Shaping a nanobody against a PIN domain protein

The target is a PIN domain protein from the Terrabacteria group, and the sequence used here may be one domain of it.

Target sequence: MFVLDASALLAFLQEEPGCQRVEQTLGQGVVSAANWSEVIQKLISRGADVSLATNLLFSYGLKVREVSESDAVAAAQMWQPGTSLSLGDRLCLALGKRLNATVLTADKAWGEGNGIEQIR

The site is mostly helical. It combines nonpolar side chains, notably leucines, with acidic and other polar residues that can form hydrogen bonds. The binder is a nanobody, which reaches this surface with its three CDR loops and part of its framework.

Starting design: QWQLVESGGGLVQAGGSLRLSCTASGFTGRIRLMGWYRQTAGNEREWVALILSSGSTAYADSVKGRFTISRDNAKNTVYLQMNSLKPEDTAVYYCTAVVIRRGGGWSQYWGQGTPVTVSS

Folding the sequences together gives this model.
């Protein structure tokens, strides 16, 4: 099972570096509803066909997971003064911890290790 | 100037087969995926099958196991092999291509459509 952040899903949709790794994981992939909103917003802002992108991702087996109260608390506990990690980023990481799943990202600010895998 | 040229439609008896083809030419960006949608009178276009630049395929539930999409990269042509055709497969079939522009935008293009009639 893999948790995918918005940057990973967008890299897949747009054939950016790392897209093959994301494609391999979509059948066992989940995304937080918070990050799903980010993906949809980015597609809208770029004039993309949201239905096509959504149908493609779901045909691979991607699932959207709701944000739980425990996710909200865990995301708050990850916050530190001066952090570059948004609430959405921390909710993604919280989901990864709750599911004991590897988190895939293209955002270098997240680092690598401790359950985080860079797709490129 | 870009083109999507479809062929292979026609009239066929239920249980029969048809093979659609679509050749793409003249696009200036990278084609991320090609595929087929279909439309019946009074309804919106619905997706049927998609093939990504990676070669991965996705199918609508209504056609899984009966339709196969494939690609000839040398000719920039996609094929839809439609087996075990049913009267409800009667529609105008549209080739589509999604092209990735610089800046990450998706542009979706459509062919003229090729009618398929399945009689019983």
């Amino acid at each position: 099972m893999f948790v995918l952040d918005a940057s990973a899903l967008l890299a897949f949709l747009q054939e950016e570096p790392g897209c093959q790794r994301v494609e391999q994981t979509l059948g066992q992939g989940v995304v937080s509803a918070a990050n799903w909103s980010e993906v949809i917003q980015k597609l809208i802002s770029r004039g993309a066909d949201v239905s096509l992108a959504t149908n493609l991702l779901f045909s691979y087996g991607l699932k959207v997971r709701e944000v739980s109260e425990s996710d909200a608390v865990a995301a708050a506990q990850m916050w530190q003064p001066g952090t570059s990690l948004s609430l959405g980023d921390r909710l993604c990481l919280a989901l990864g911890k709750r599911l004991n799943a590897t988190v895939l990202t293209a955002d270098k600010a997240w680092g690598e290790g401790n359950g985080i895998e860079q797709i490129r | 100037q870009w083109q999507l040229v479809e062929s292979g439609g026609g009239l066929v008896q239920a249980g029969g087969s048809l093979r659609l083809s679509c050749t793409a030419s003249g696009f200036t960006g990278r084609i991320r995926l090609m595929g087929w949608y279909r439309q019946t009178a009074g309804n919106e276009r619905e997706w049927v099958a998609l093939i990504l630049s990676s070669g991965s395929t996705a199918y609508a539930d209504s056609v899984k196991g009966r339709f196969t999409i494939s690609r000839d990269n040398a000719k920039n042509t996609v094929y839809l092999q439609m087996n075990s055709l049913k009267p409800e497969d009667t529609a105008v079939y549209y080739c589509t291509a999604v092209v990735i522009r610089r800046g990450g935008g998706w542009s979706q293009y459509w062919g003229q459509g090729t009618p398929v009639t399945v009689s019983s």

Residues are numbered sequentially along each chain, not by an antibody scheme. All structures and effects on binding are computed rather than measured. At the start, binder R30 and R32 in CDR1 engage the target from F12 to E15, while binder W106 in CDR3 lies against target L13, A48, L52 and A53.

Trial 1 combines R30->I in CDR1 with Q108->M in CDR3, and predicted affinity turns out lower. Binder R30 forms a salt bridge with target E15 and a hydrogen bond to the backbone of target Q14, and isoleucine can make neither. Binder M108 fits more closely against target D49 and L52, apparently without making up the loss.

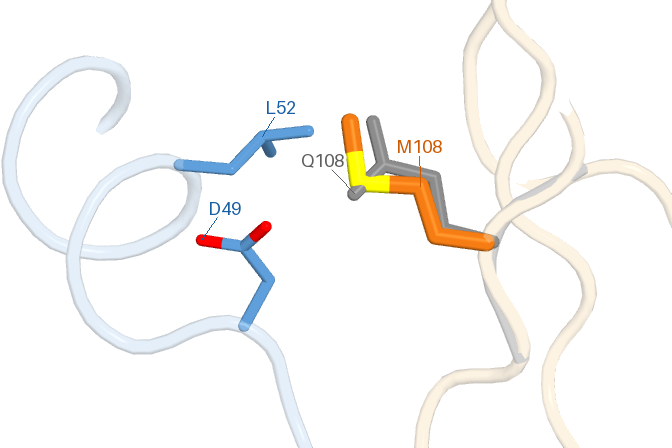
Binder Q108->M beside target D49 and L52, with the old side chain gray, the new one orange and target residues blue. Each close-up shows one of several predicted models, with close polar atoms joined by dashes; the description keeps to bonds found in a majority of the models.

After S56->D in CDR2, trial 2, the predicted affinity is about the same. Serine hydrogen-bonds to target E23, whereas aspartate places a like charge near it but touches and bonds to target Y60. These effects may cancel, and the start remains the running best.

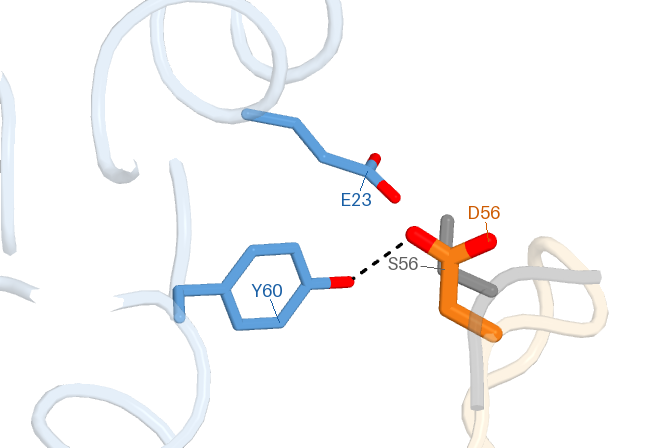
Binder S56->D with target E23 and Y60.

With L52->F and S56->M introduced into CDR2 in trial 3, modelled affinity falls sharply. Binder L52 originally rests on target F12 and L56, and binder S56 bonds to target E23. The variant cannot be placed reliably on the target, so crowding by the larger side chains is only a possibility.

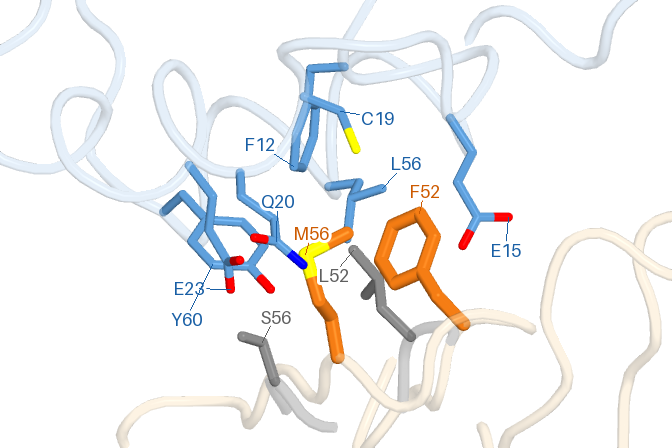
Binder L52->F and S56->M near target F12, E23, L56 and Y60.

In trial 4, predicted affinity following G104->R and Q108->S, both in CDR3, turns out higher. Binder S108 sits against target D49 and hydrogen-bonds to it, where glutamine only grazed it. Binder position 104 gives up a backbone bond to target Q14, and the arginine finds no lasting partner. Binder W106 also gains contacts with target D49 and L56, suggesting a better seated loop, though neither substitution can be credited alone. Both pass into the new running best.

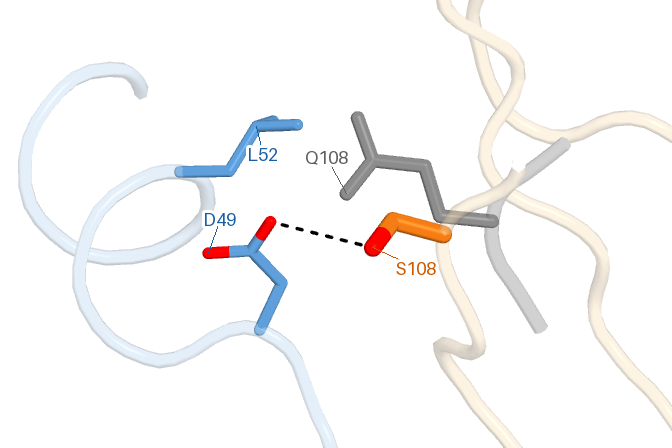
Binder Q108->S with target D49 and L52.

After R30->S and R102->P in trial 5, computed affinity is lower. Binder S30 scarcely reaches target E15, so the salt bridge and the backbone bond to target Q14 disappear. Binder position 102 in CDR3 has no stable contact either way, although proline could alter the loop's shape.

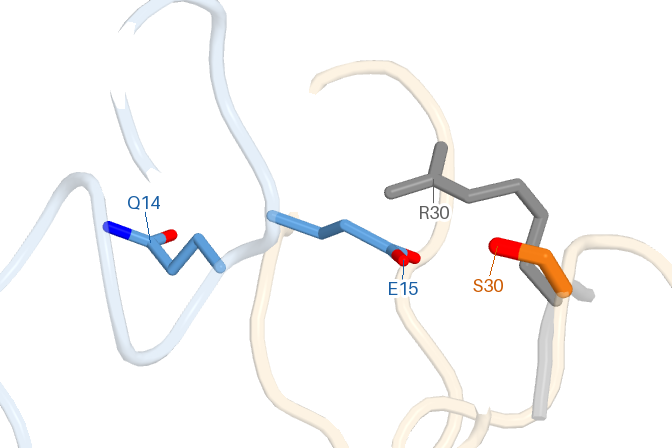
Binder R30->S with target Q14 and E15.

Trial 6 introduces I100->Y and W106->T into CDR3, and predicted affinity falls steeply. Binder I100 leans on target Q14, while the tryptophan covers a nonpolar patch formed by target L13, A48, L52, A53 and L56. Threonine is probably too small for that role, but no dependable complex emerges and the tyrosine may contribute.

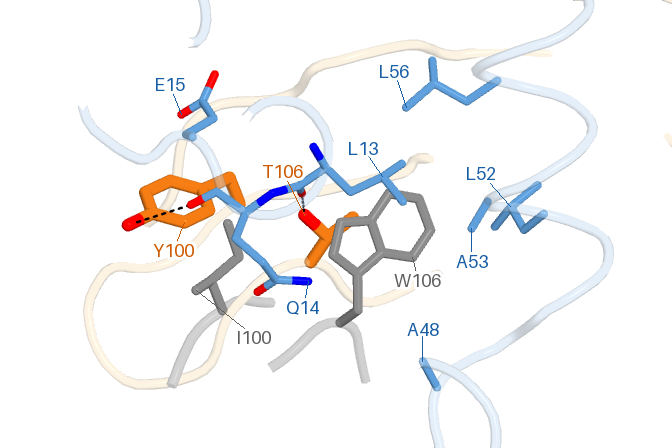
Binder I100->Y and W106->T among target L13, Q14, A48, L52, A53 and L56.

In trial 7, expected affinity following R30->S and S108->R turns out far lower. The substitutions remove side chains that bond to target Q14, E15 and D49. Disturbing both areas together may explain the drop, but the variant's binding geometry is too uncertain to tell.

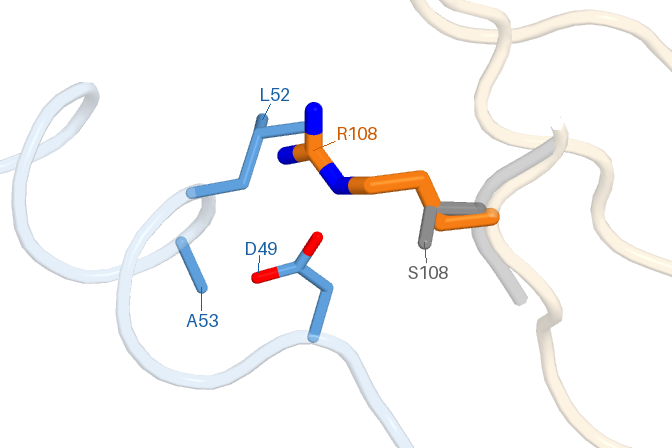
Binder S108->R, laid onto the earlier design's pose, near target D49, L52 and A53.

After G105->T in CDR3, trial 8, the predicted affinity is higher. Glycine only brushes target Q14, R46 and A48, whereas threonine settles against target Q14 and R46. Its short, branched side chain seems to fill unused space, with a hydroxyl suited to these polar neighbors. T105 joins the running best.

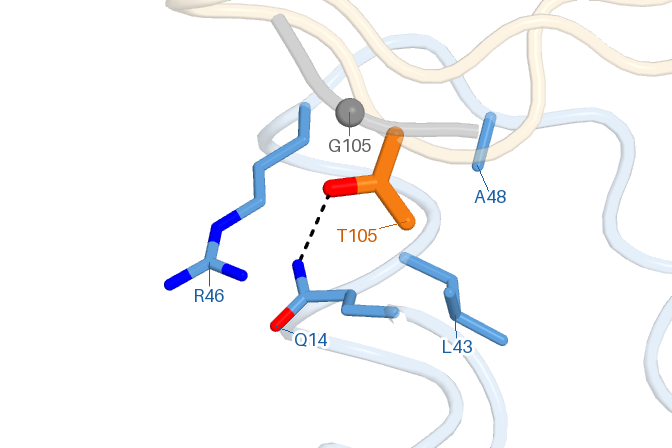
Binder G105->T with target Q14, L43, R46 and A48.

With R32->S in CDR1 and S53->I in CDR2, trial 9, modelled affinity falls a long way. Binder R32 bonds to the backbone of target F12 and L13 and pairs with target E15, to which binder S53 also hydrogen-bonds. Loss of this polar network is a likely cause, though the variant has no trustworthy placement to inspect.

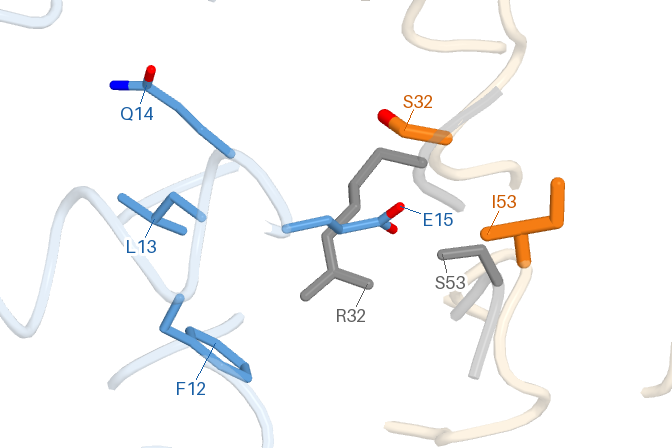
Binder R32->S and S53->I beside target F12, L13, Q14 and E15.

In trial 10, predicted affinity following R30->F turns out lower. The ring touches target E15 but offers neither charge nor hydrogen bonds, and the contacts of binder W106 rearrange. Because this substitution comes alone, it suggests that bulk is no replacement for arginine's polar chemistry here.

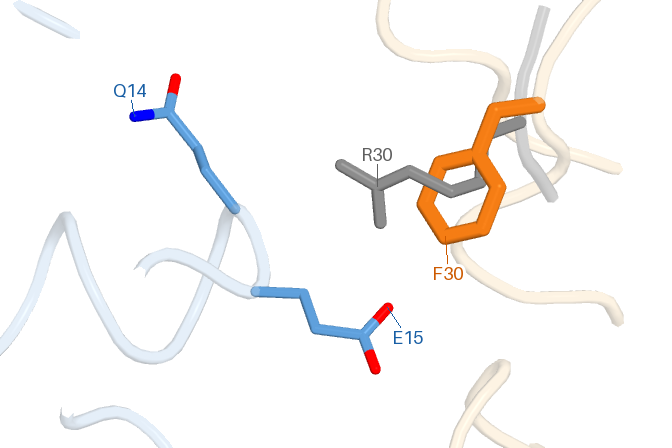
Binder R30->F with target Q14 and E15.

After L33->H in CDR1, trial 11, computed affinity is about the same. Leucine's contact with target L52 gives way to a bond from histidine to the backbone of target L13 and contact with target E15. Meanwhile binder R30 loses its links to target Q14 and E15, so gains and losses may balance. The running best keeps L33.

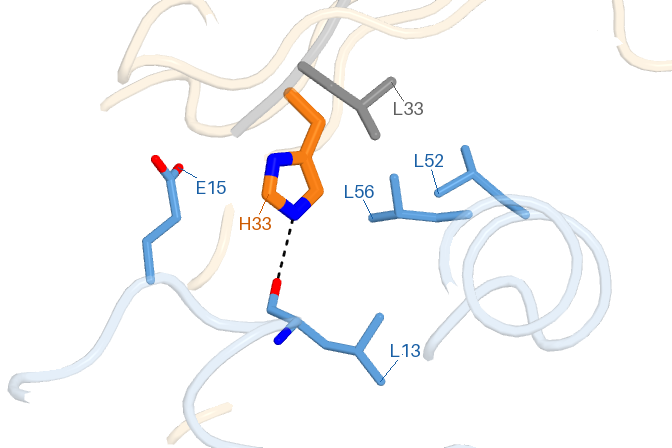
Binder L33->H with target L13, E15, L52 and L56.

Trial 12 introduces S56->Y and S108->Q, and predicted affinity rises. Binder Y56 exchanges serine's bond to target E23 for packing against target L56 and Y60 and hydrogen bonds to target S59 and the backbone there. Binder Q108 stays on target D49, now bonding to its backbone, and framework Y37 of the binder gains bonds to target S51 and L52. Tyrosine's ring and hydroxyl plausibly suit this mixed surface, although the trial does not isolate it. This variant becomes the running best.

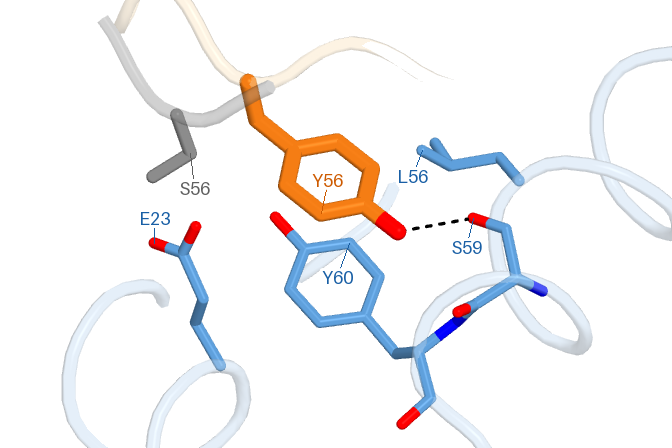
Binder S56->Y with target E23, L56, S59 and Y60.

In trial 13, modelled affinity following R102->P and Q108->R turns out lower. Binder R108 gains a salt bridge with target D49, and position 102 still has no regular partner. However, binder Y37 loses its bonds to target S51 and L52, and binder W47 leaves target N55. The new charge pair may be worth less than these framework contacts.

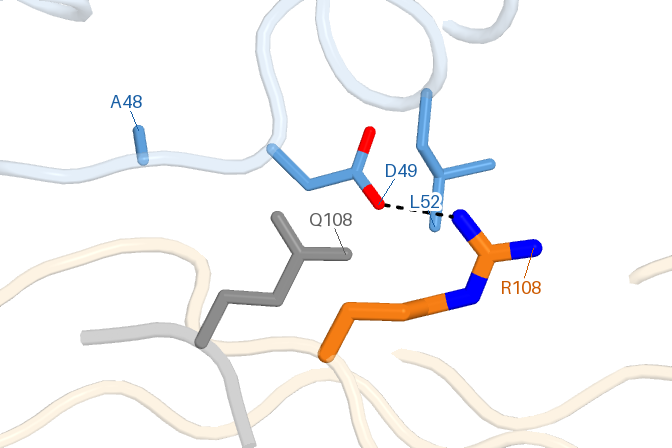
Binder Q108->R with target A48, D49 and L52.

After A58->H in CDR2, trial 14, the predicted affinity is lower. Alanine hardly meets target S59, while histidine contacts target L56 and bonds to target S59 and Y60. Yet binder Y37 loses its hold on target S51 and L52, suggesting that the larger side chain shifts the binder at the framework's expense.

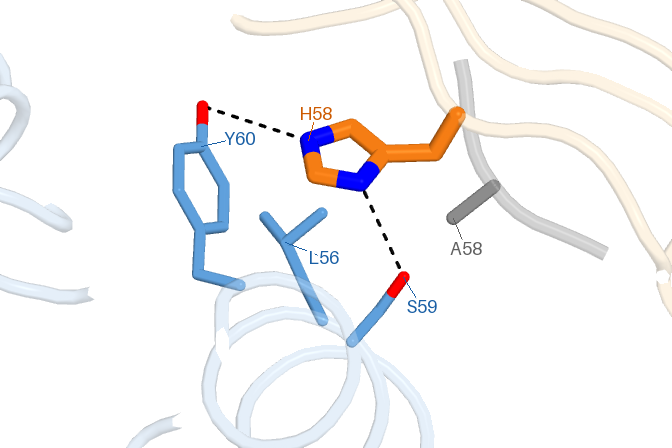
Binder A58->H with target L56, S59 and Y60.

With Y56->S and T105->E introduced in trial 15, expected affinity falls greatly. Serine bonds to target E23 and Y60 but lacks the ring's packing. Glutamate keeps no steady contact where threonine bonded to target Q14 and R46, even though the latter carries an opposite charge. Either loss could matter, as could the bonds that binder Y37 again gives up.

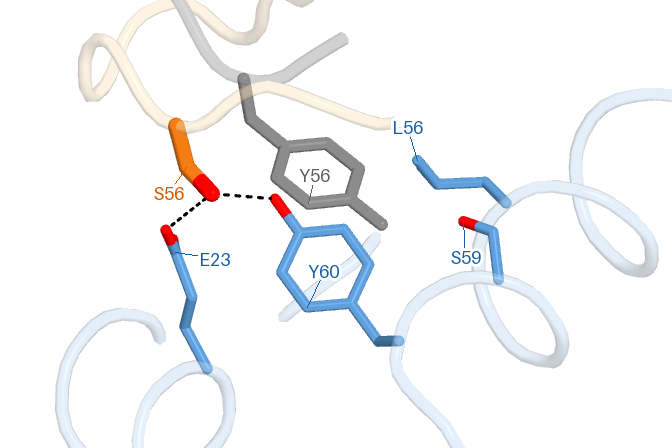
Binder Y56->S with target E23, L56, S59 and Y60.

In trial 16, predicted affinity following L50->Y in CDR2 and T105->S turns out lower. Binder L50 lies on target L52 and L56, whereas tyrosine lies on target N55 and L56. Binder S105 only skims target Q14 and loses threonine's hydrogen bonds, so a hydroxyl alone may not suffice. Binder Y37 also parts with its bonds to target S51 and L52.

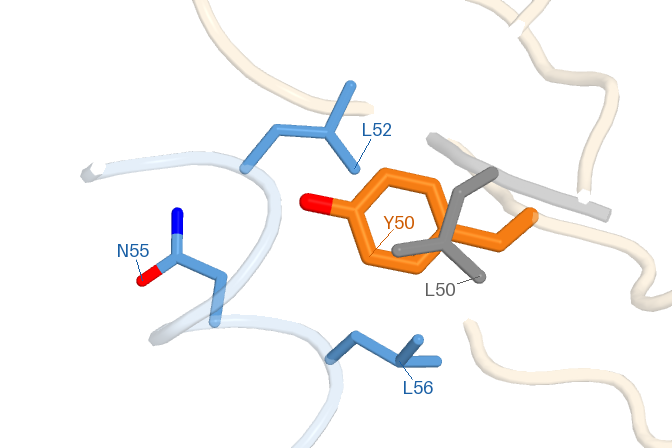
Binder L50->Y with target L52, N55 and L56.

The overall best is the design from trial 12, which is predicted to bind far better than the start. It carries S56->Y, G104->R and G105->T, with position 108 back at glutamine.

Final design: QWQLVESGGGLVQAGGSLRLSCTASGFTGRIRLMGWYRQTAGNEREWVALILSSGYTAYADSVKGRFTISRDNAKNTVYLQMNSLKPEDTAVYYCTAVVIRRGRTWSQYWGQGTPVTVSS

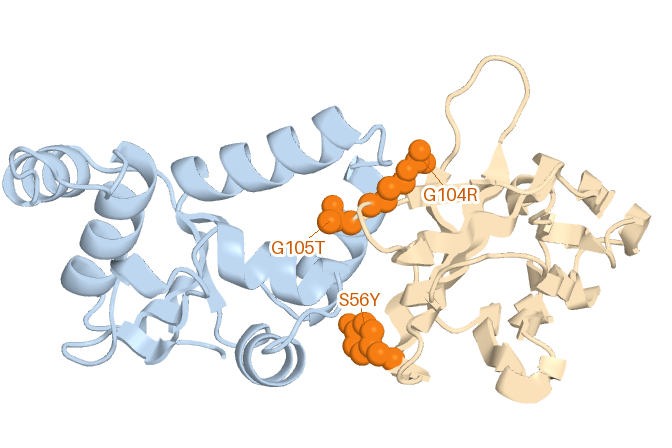
The whole final complex, with the target pale blue, the binder pale orange and side chains that differ from the start as orange spheres.

For this target, the predictions favor arginines at binder positions 30 and 32, facing target E15 and the nearby backbone. They favor nonpolar cover for the target's leucines from binder W106, L50 and L52, although these residues, like R32, are varied only alongside another substitution. Threonine suits binder position 105, between target Q14 and R46, and tyrosine appears to suit binder position 56, against target L56, S59 and Y60. At binder position 108, a neutral hydrogen-bonding side chain, glutamine or serine, fits target D49.

The predictions disfavor replacing binder R30 with an uncharged residue or A58 with histidine, and they count against variants that shrink W106 or put arginine at 108. They also warn against gaining local contacts while loosening the hold of binder Y37 on target S51 and L52.